The target is the CobW C-terminal domain of human zinc-regulated GTPase metalloprotein activator 1B.

Target sequence: IVTITFEVPGNAKEEHLNMFIQNLLWEKNVRNKDNHCMEVIRLKGLVSIKDKSQQVIVQGVHELYDLEETPVSWKDDTERTNRLVLLGRNLDKDILKQLFIATV

Starting antibody Fv, with VH and VL each numbered sequentially: VH: EVQLVQSGAEVKKPGASVKVSCKASGYIFTMFEIHWVRQAPGQGLEWIGGIDLEDGETYYRRKFQGRVTMTADTSTSTVYMELSSLRSEDTAVYYCARIINNLLSGLNLSYYWGQGTLVTVSS VL: DVQVTQSPSSLSASVGDRVTITCRSSQSLLNSKGNNGLSWYLHKPGKAPQLLIYDASNRVSGVPDRFSGSGSGTDFTLTISSLQPEDFATYYCLQVLDNLRTFGQGTKVEIK

Predicted structure:
Amino acid sequence: IVTITFEVPGNAKEEHLNMFIQNLLWEKNVRNKDNHCMEVIRLKGLVSIKDKSQQVIVQGVHELYDLEETPVSWKDDTERTNRLVLLGRNLDKDILKQLFIATV
Amino acid sequence: EVQLVQSGAEVKKPGASVKVSCKASGYIFTMFEIHWVRQAPGQGLEWIGGIDLEDGETYYRRKFQGRVTMTADTSTSTVYMELSSLRSEDTAVYYCARIINNLLSGLNLSYYWGQGTLVTVSS
Amino acid sequence: DVQVTQSPSSLSASVGDRVTITCRSSQSLLNSKGNNGLSWYLHKPGKAPQLLIYDASNRVSGVPDRFSGSGSGTDFTLTISSLQPEDFATYYCLQVLDNLRTFGQGTKVEIK
């Protein structure tokens, strides 16, 4: 079991973000360099969703996940950034980061 | 939507115990902390403690150490705060609150609150 | 435990007045990311506390612009620039250090 953390600037498209999470948690079709299936046990995120001014929390435990808008606004004068923390087995940070970048 | 619904008012005698419940809905229960705050008549707000539902860790203000126990039932998404050896000064309104942790800043917020539970301790 | 001193304990004011409330912590609340673990709450009888300000200076969404927070480290201020009828309440600072939380003793803002 490992924990990986990464940050990606930009605004995620909500539809693409949902597909990213569902591929990880439901379809389980994401593999590492050794061709082992990545098993995500817990997912935490603070994300910027396109066209939303509020910070959004991503929470996932096994196959359950939720996106929750918070009462915290992004500041207009700074670049928005997304931060994800994943706990699981066979995780590859670089692959997961690239897949998340594709949502932006 | 996130909601915290607390159990009803209680009247207790000195020396007894009280167990207040806080039922959570609208989010994944095991991903957040629940904390408890009280206000006695004519007094300010007082933090009692909290429970981290990911691992079951509890944190109690030193004043309450040994008299308070916080537990959870994940099947009902409910947190309990039990306060024992009640005294008249434990008469208060008790609130539960869910903590939002900001992964970028390291800070946390008590934004979602229960409606409060009046506990009266009298002879 | 970290101690916090809030002043004044009460004040009388009229609608339209500028109100200033202070909170002083026994230890610095500034974290390694440059944010302060200090929040401001409004509390009215029969209602749950309402979060106004987090990180010393940031308004929660929906809180009117007349509320502002300032300060860093150990000394913090809540200002209400033009008091409205709905602002008569008790205000609390809350400090967070490690896993512990401490409320100030409160400031009751009363109609003059």

Every structure and every change in binding described here is a computed prediction, and none has been measured.

Q: What happens with VH F32Y in CDR-H1 and VL S61F in CDR-L2?

A: Predicted binding is essentially unchanged, so the starting design remains the incumbent. VH Y32 keeps target Q59, adds I57 and hydrogen-bonds to E68. VL F61 trades a hydrogen bond to target Q54 for packing, while its backbone still bonds to P71.

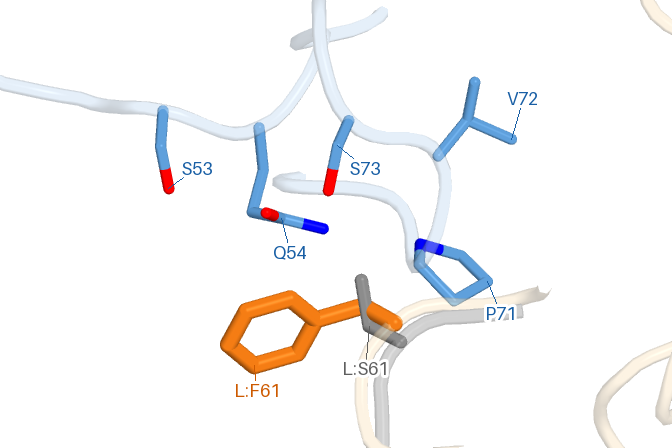
VL S61F is shown with the old side chain gray, the new one orange, and target residues including Q54 and P71 blue. Only one of the repeated predictions is pictured each time, with dashes for its possible hydrogen bonds; the text goes by what most predictions agree on, which may be fewer bonds.

Q: How about VH L103M in CDR-H3, with VL Y54F in the framework?

A: This design scores about level with the incumbent and is set aside. The methionine gives up leucine's contacts with target K44, G45 and L46, while neighbouring VH L104 moves onto G45. VL F54 rests on target V72 as the tyrosine does, suggesting that this contact needs no hydroxyl.

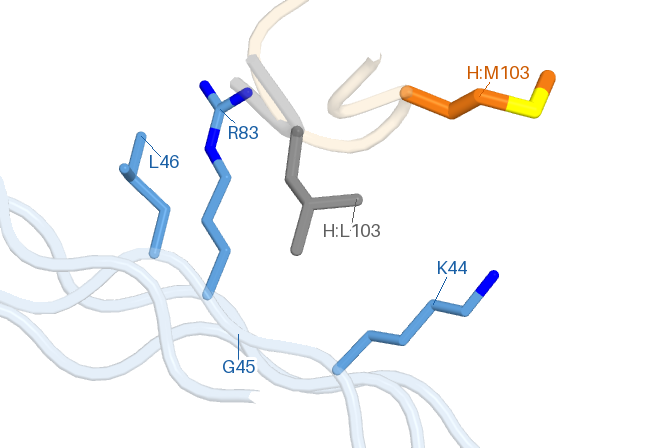
VH L103M appears beside target K44, G45, L46 and R83.

Q: What do VH M31F in CDR-H1 and VH N101Q in CDR-H3 do?

A: Predicted binding is stronger, and this design becomes the incumbent. Like the methionine, VH F31 touches target Q59 and V61, but it leaves K44 and spreads over L64, Y65 and D66. A broad, flat ring plausibly suits this strand surface. VH 101 has no steady contact before or after, so the phenylalanine is the likelier cause, though the substitutions are not tested apart.

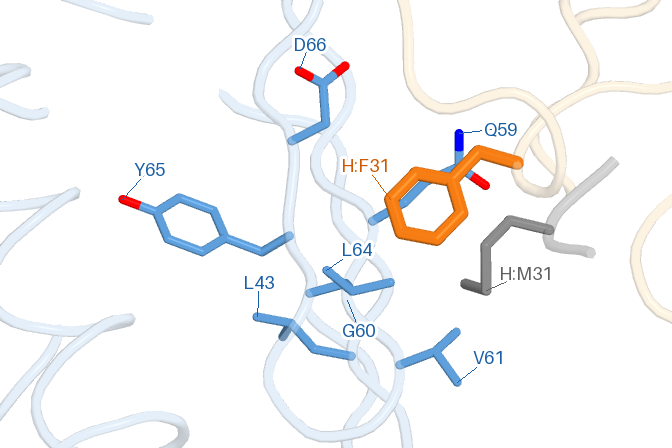
VH M31F is shown against target Q59, V61, L64, Y65 and D66.

Q: Suppose we combine VH T30E in CDR-H1, VH I100F and L104E in CDR-H3, and VL A56I in CDR-L2?

A: The design is predicted to bind far worse and is dropped. In the incumbent, VH L104 lies against target G45, R83 and V85, with a backbone hydrogen bond to R83. Glutamate keeps only the V85 contact. The pose shifts, and VH 100 moves from target P71 to I57 and Q59, while VH 30 and VL 56 stay off the target. Putting a charge in place of a packed leucine may account for part of the loss.

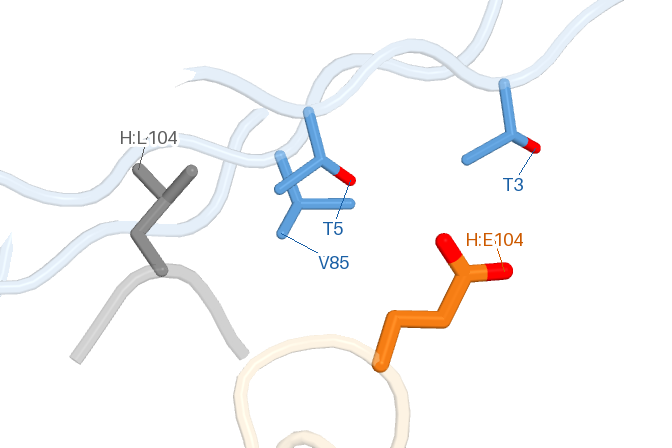
VH L104E is shown near target T3, T5 and V85, with the old binder laid onto the new pose.

Q: And VH I100Y, N102I, L109M and Y111W, all in CDR-H3?

A: Predicted binding is greatly reduced, and the incumbent stays. VH Y100 leaves target P71 for I57 and Q59, and VH W111 loses P71 too. VH I102 touches target L46 but cannot make asparagine's hydrogen bond to the G45 backbone. VH M109 gains packing on target L46, I57, T70 and V72, which apparently fails to offset the losses.

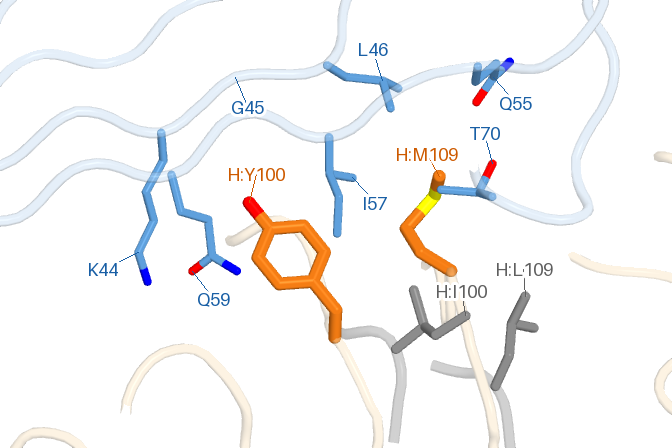
VH I100Y and L109M appear with target L46, I57, Q59 and T70.

Q: What follows from VH Y111F in CDR-H3 and VL N58S in CDR-L2?

A: Predicted binding hardly moves, so neither is kept. VH F111 holds target P71 and adds V72, a nonpolar pair that seems comfortable with a plain ring. The shorter VL S58 loses only a glancing contact with target K75.

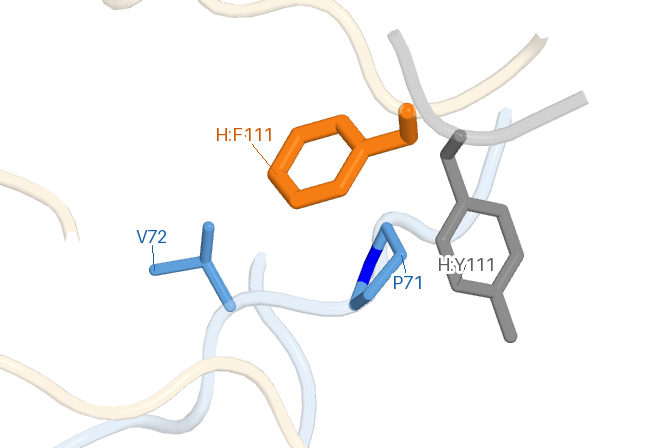
VH Y111F is shown beside target P71 and V72.

Q: How does the pairing of VH I100F and VL S61Y fare?

A: It is predicted to bind about as well as the incumbent, which stays. In a shifted pose, VH F100 leaves target P71 for a largely hydrophobic patch of L46, I57, T70 and V72. VL Y61 lies on target Q54 and P71 and keeps the backbone-to-backbone bond, but serine's other hydrogen bonds go. The packing gained may roughly balance the polar contacts lost.

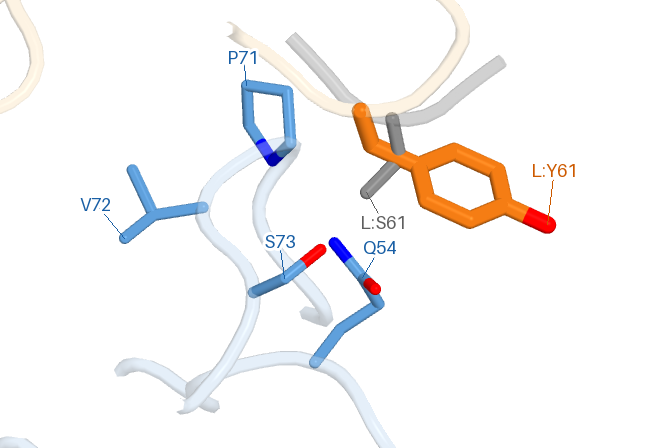
VL S61Y appears with target Q54, P71, V72 and S73.

Q: What if VH I100F comes with VH Y111F?

A: The design scores slightly below the incumbent and is not kept. VH F100 reaches target L46, I57 and T70, and VH F111 covers P71 and V72. However, the pose shifts and VH F31 comes away from target L64, Y65 and D66. A gain in one loop may be paid for in another.

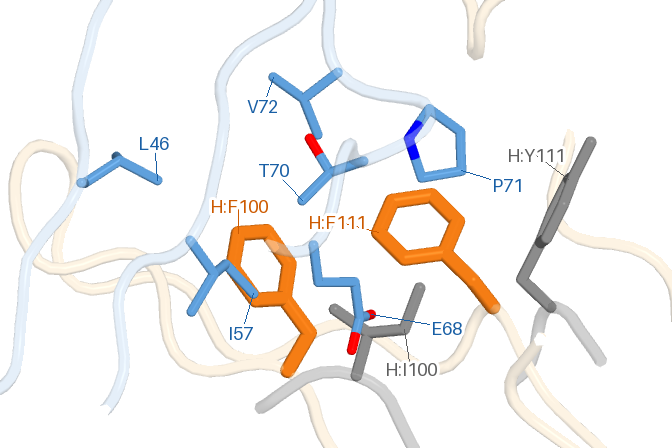
VH I100F and Y111F are shown with target L46, I57, T70, P71 and V72.

Q: Now consider VH Y111F with VL Y54F, VL S61Y and, in CDR-L1, VL K33F. What results?

A: Predicted binding is slightly improved, and all four pass into the new incumbent. VH F111 adds target V72, VL F54 keeps it, and VL Y61 covers target Q54 and P71, so aromatic rings line these loops. VL F33 only grazes target R83. Removing lysine's positive charge near that arginine might help, although the lysine makes no steady contact in the previous incumbent. No single substitution can take the credit.

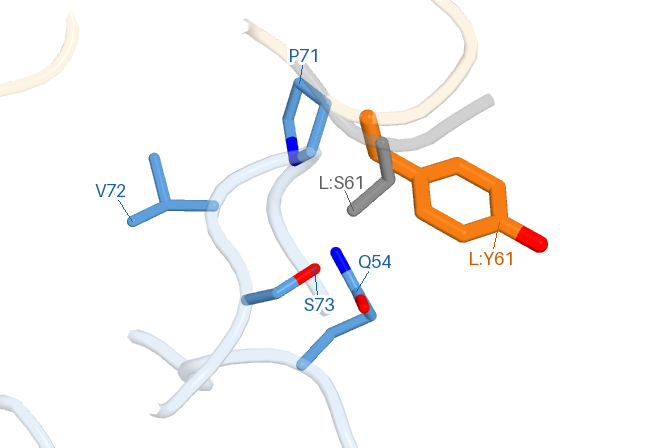
VL S61Y is drawn next to target Q54, P71, V72 and S73.

Q: What comes of VH F31Y, I100L and N102Y, together with VH E54I in CDR-H2?

A: Predicted binding is far weaker, and the design is discarded. The antibody cannot be placed reliably, so we can only ask what is at stake. In the incumbent, VH F31 covers the target strands around Q59 and Y65, VH E54 forms a salt bridge with R42, VH I100 touches I57 and T70, and VH N102 hydrogen-bonds to Q55. Isoleucine cannot form that salt bridge, but any of the four could contribute.

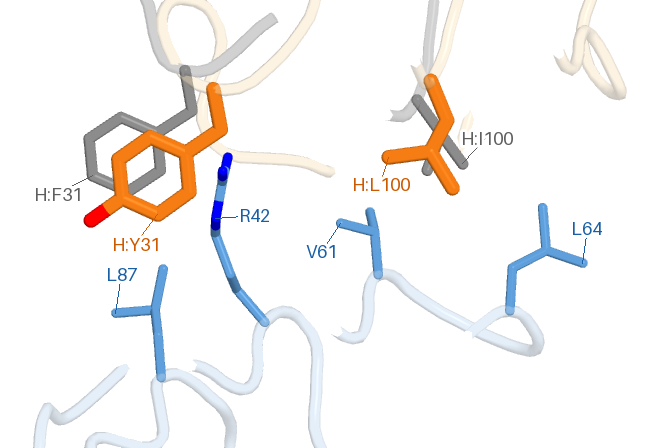
VH F31Y and I100L appear with target R42, V61, L64 and L87, the old binder overlaid on the new pose.

Q: Where do VH I100F and Q101R leave us?

A: The design is predicted to bind slightly worse, so the incumbent holds. VH F100 adds target L46 to I57 and T70, but VH F31 loses L64, Y65 and its backbone bond to Q59. VH R101 finds no steady partner, whereas glutamine brushes target K44 and I57. A positive charge may be unwelcome near that lysine.

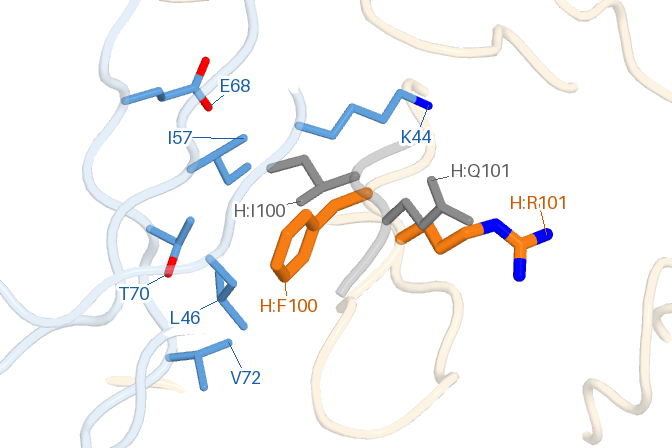
VH I100F and Q101R are shown with target K44, L46, I57 and T70.

Q: What is the effect of VH L104T with VL Y61L?

A: This design scores far below the incumbent and is dropped. VH L104 nestles among target L46, W74, T81 and R83, whereas the smaller, more polar threonine scarcely reaches L46. VL L61 keeps target P71 but loses Q54. Vacating the leucine's site looks like the larger cost, though both substitutions remove packing.

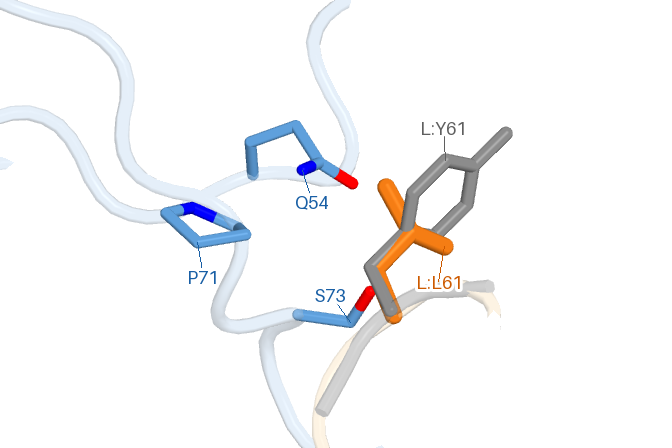
VL Y61L appears beside target Q54, P71 and S73.

Q: And if VH I100F is paired with VL N58S?

A: Predicted binding is slightly stronger, making this the incumbent. The ring of VH F100 keeps target I57 and T70 and extends to L46, while VL 58 skims target K75 before and after. Fuller cover of the hydrophobic patch is a plausible benefit, even though VH F31 loses target L64 and Y65. Given the earlier designs with VH I100F, any benefit seems to depend on its companions.

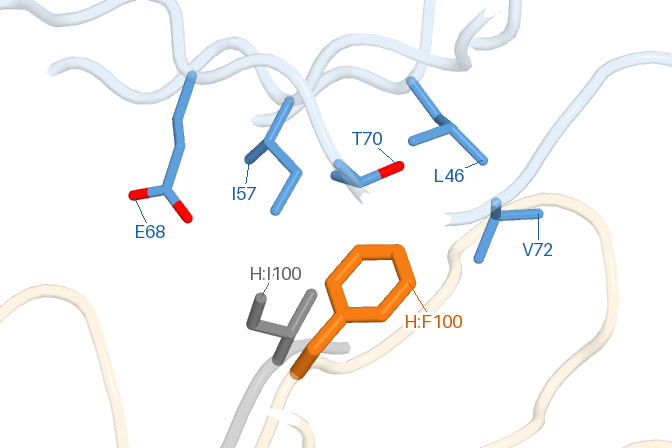
VH I100F is shown among target L46, I57, E68, T70 and V72.

Q: How do VH E54Y and F111N compare?

A: They leave predicted binding about the same, and neither is adopted. VH Y54 gives up the salt bridge to target R42 but lies against R42 and V61. VH N111 keeps target P71 and loses V72, while VH F31 regains L64 and Y65. In this combination, neither the salt bridge nor the ring at VH 111 appears essential.

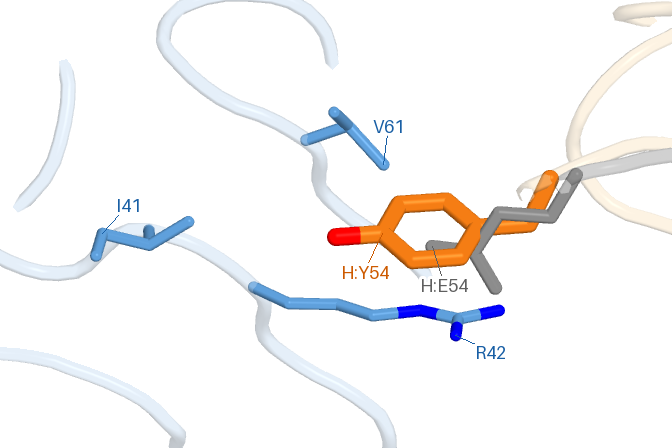
VH E54Y appears with target I41, R42 and V61.

Q: What about the reversions VH F100I and F111Y, plus VH N108Q in CDR-H3 and VL L30Q in CDR-L1?

A: Predicted binding is effectively unchanged, and the incumbent stays. VH I100 makes only faint contacts and VH Y111 loses target V72, but VH F31 recovers L64 and Y65, perhaps in compensation. VH 108 and VL 30 have no steady target contact in either form.

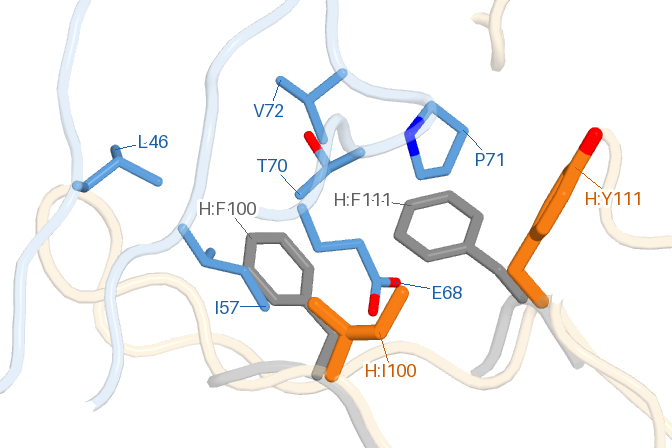
VH F100I and F111Y are drawn with target L46, I57, T70, P71 and V72.

Q: Suppose VH F100I comes with VH L104E?

A: Predicted binding is reduced, and both are discarded. VH E104 hydrogen-bonds to target Q55 but abandons L46, W74, T81 and R83, forming no salt bridge with that arginine. VH I100 keeps only target I57. Since the previous design tolerates the same reversion, the glutamate is the likelier cause.

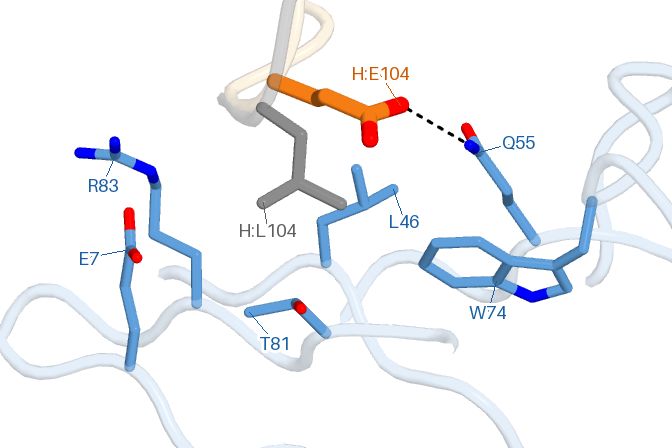
VH L104E is shown with target L46, Q55, W74, T81 and R83.

Q: What do VH R98D and L104D, both in CDR-H3, bring?

A: The design is predicted to bind far worse and is not kept. No trustworthy pose emerges, so the explanation rests on the old contacts. VH R98 forms a salt bridge with target E68, which aspartate would be expected to repel. At VH 104, a short, charged side chain replaces a well-packed leucine.

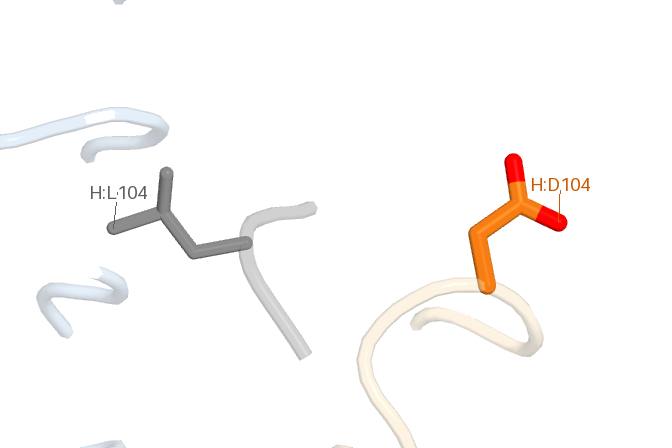
VH L104D is shown with the old binder laid onto the new pose and no target residue near enough to draw.

Q: How does the design respond to VH L104M and F111M?

A: Predicted binding is much weaker, and the incumbent stands. The pose is too uncertain for contacts to explain why. Methionine is hydrophobic, but its flexible chain may replace neither the branched leucine beside target W74 nor the ring on P71 and V72. Because an earlier design tolerates asparagine at VH 111, suspicion falls more on VH 104.

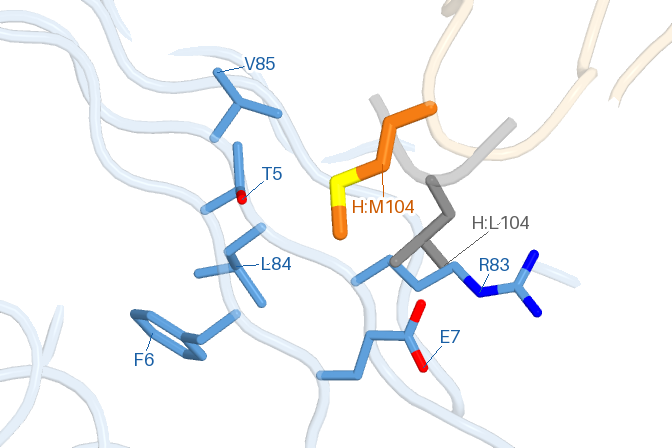
VH L104M appears near target T5, E7, R83 and V85, with the old binder overlaid on the new pose.

Q: What happens with VH Y27H in CDR-H1 and VH L104V?

A: This design scores far below the incumbent and is set aside. VH 27 merely brushes target E68 either way. Valine, one carbon shorter than leucine, keeps target L46 but loses W74, T81 and R83. Nearby, VH F100 loses target L46 and VH N102 its hydrogen bond to Q55. Reach and shape seem to matter here as well as hydrophobicity.

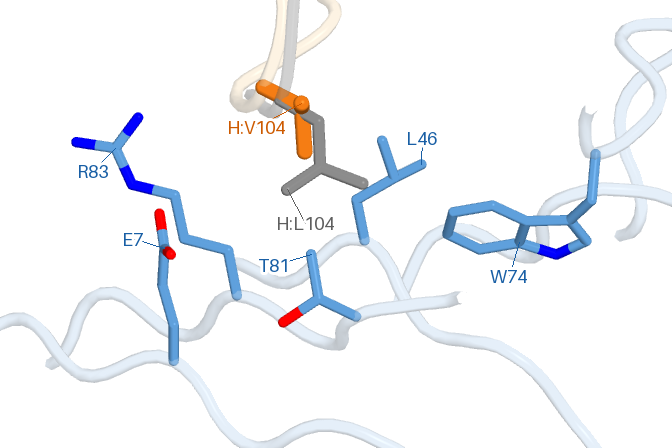
VH L104V is shown with target E7, L46, W74, T81 and R83.

The best design overall carries VH M31F, I100F, N101Q and Y111F, with VL K33F, Y54F, N58S and S61Y. It is predicted to bind far better than the starting antibody, through a confidently modelled interface.

Final sequence: VH: EVQLVQSGAEVKKPGASVKVSCKASGYIFTFFEIHWVRQAPGQGLEWIGGIDLEDGETYYRRKFQGRVTMTADTSTSTVYMELSSLRSEDTAVYYCARIFQNLLSGLNLSFYWGQGTLVTVSS VL: DVQVTQSPSSLSASVGDRVTITCRSSQSLLNSFGNNGLSWYLHKPGKAPQLLIFDASSRVYGVPDRFSGSGSGTDFTLTISSLQPEDFATYYCLQVLDNLRTFGQGTKVEIK

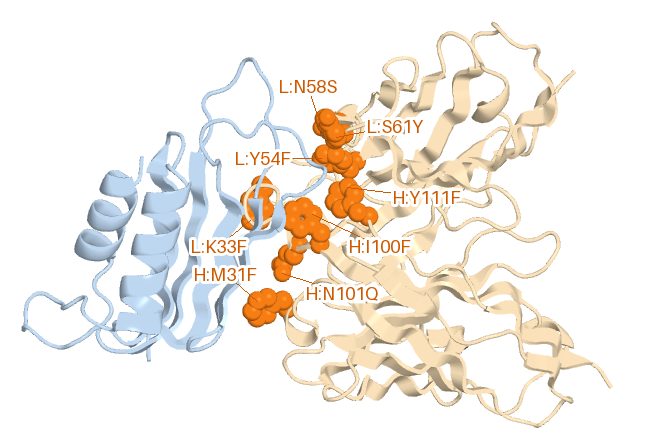
The whole final complex shows the target in pale blue, the binder in pale orange, and side chains that differ from the start as orange spheres.

So what does this target want from a binder? The predictions favor leucine at VH 104, against target L46, W74, T81 and R83. Every design that replaces it does worse, although each also carries other substitutions. They also favor phenylalanine at VH 31, part of the clearest gain, lying over target Q59, G60 and V61.

Around target P71 and V72, the favored design sets VH F111 and VL F54, V60 and Y61, with a backbone hydrogen bond from VL 61 to target P71. VH F100 covers target L46, I57 and T70. The preferences for particular rings at these sites are slight and depend on context. Among polar contacts, the favored designs retain VH R98 opposite target E68 and the hydrogen-bonding VH N102, while VH 54 can meet target R42 with either glutamate or tyrosine.

The predictions argue against charged, shorter or more flexible side chains at VH 104. With less certainty, they also argue against reversing the charge at VH 98, putting bulky or nonpolar residues at VH 102, and rebuilding several CDR-H3 contacts at once.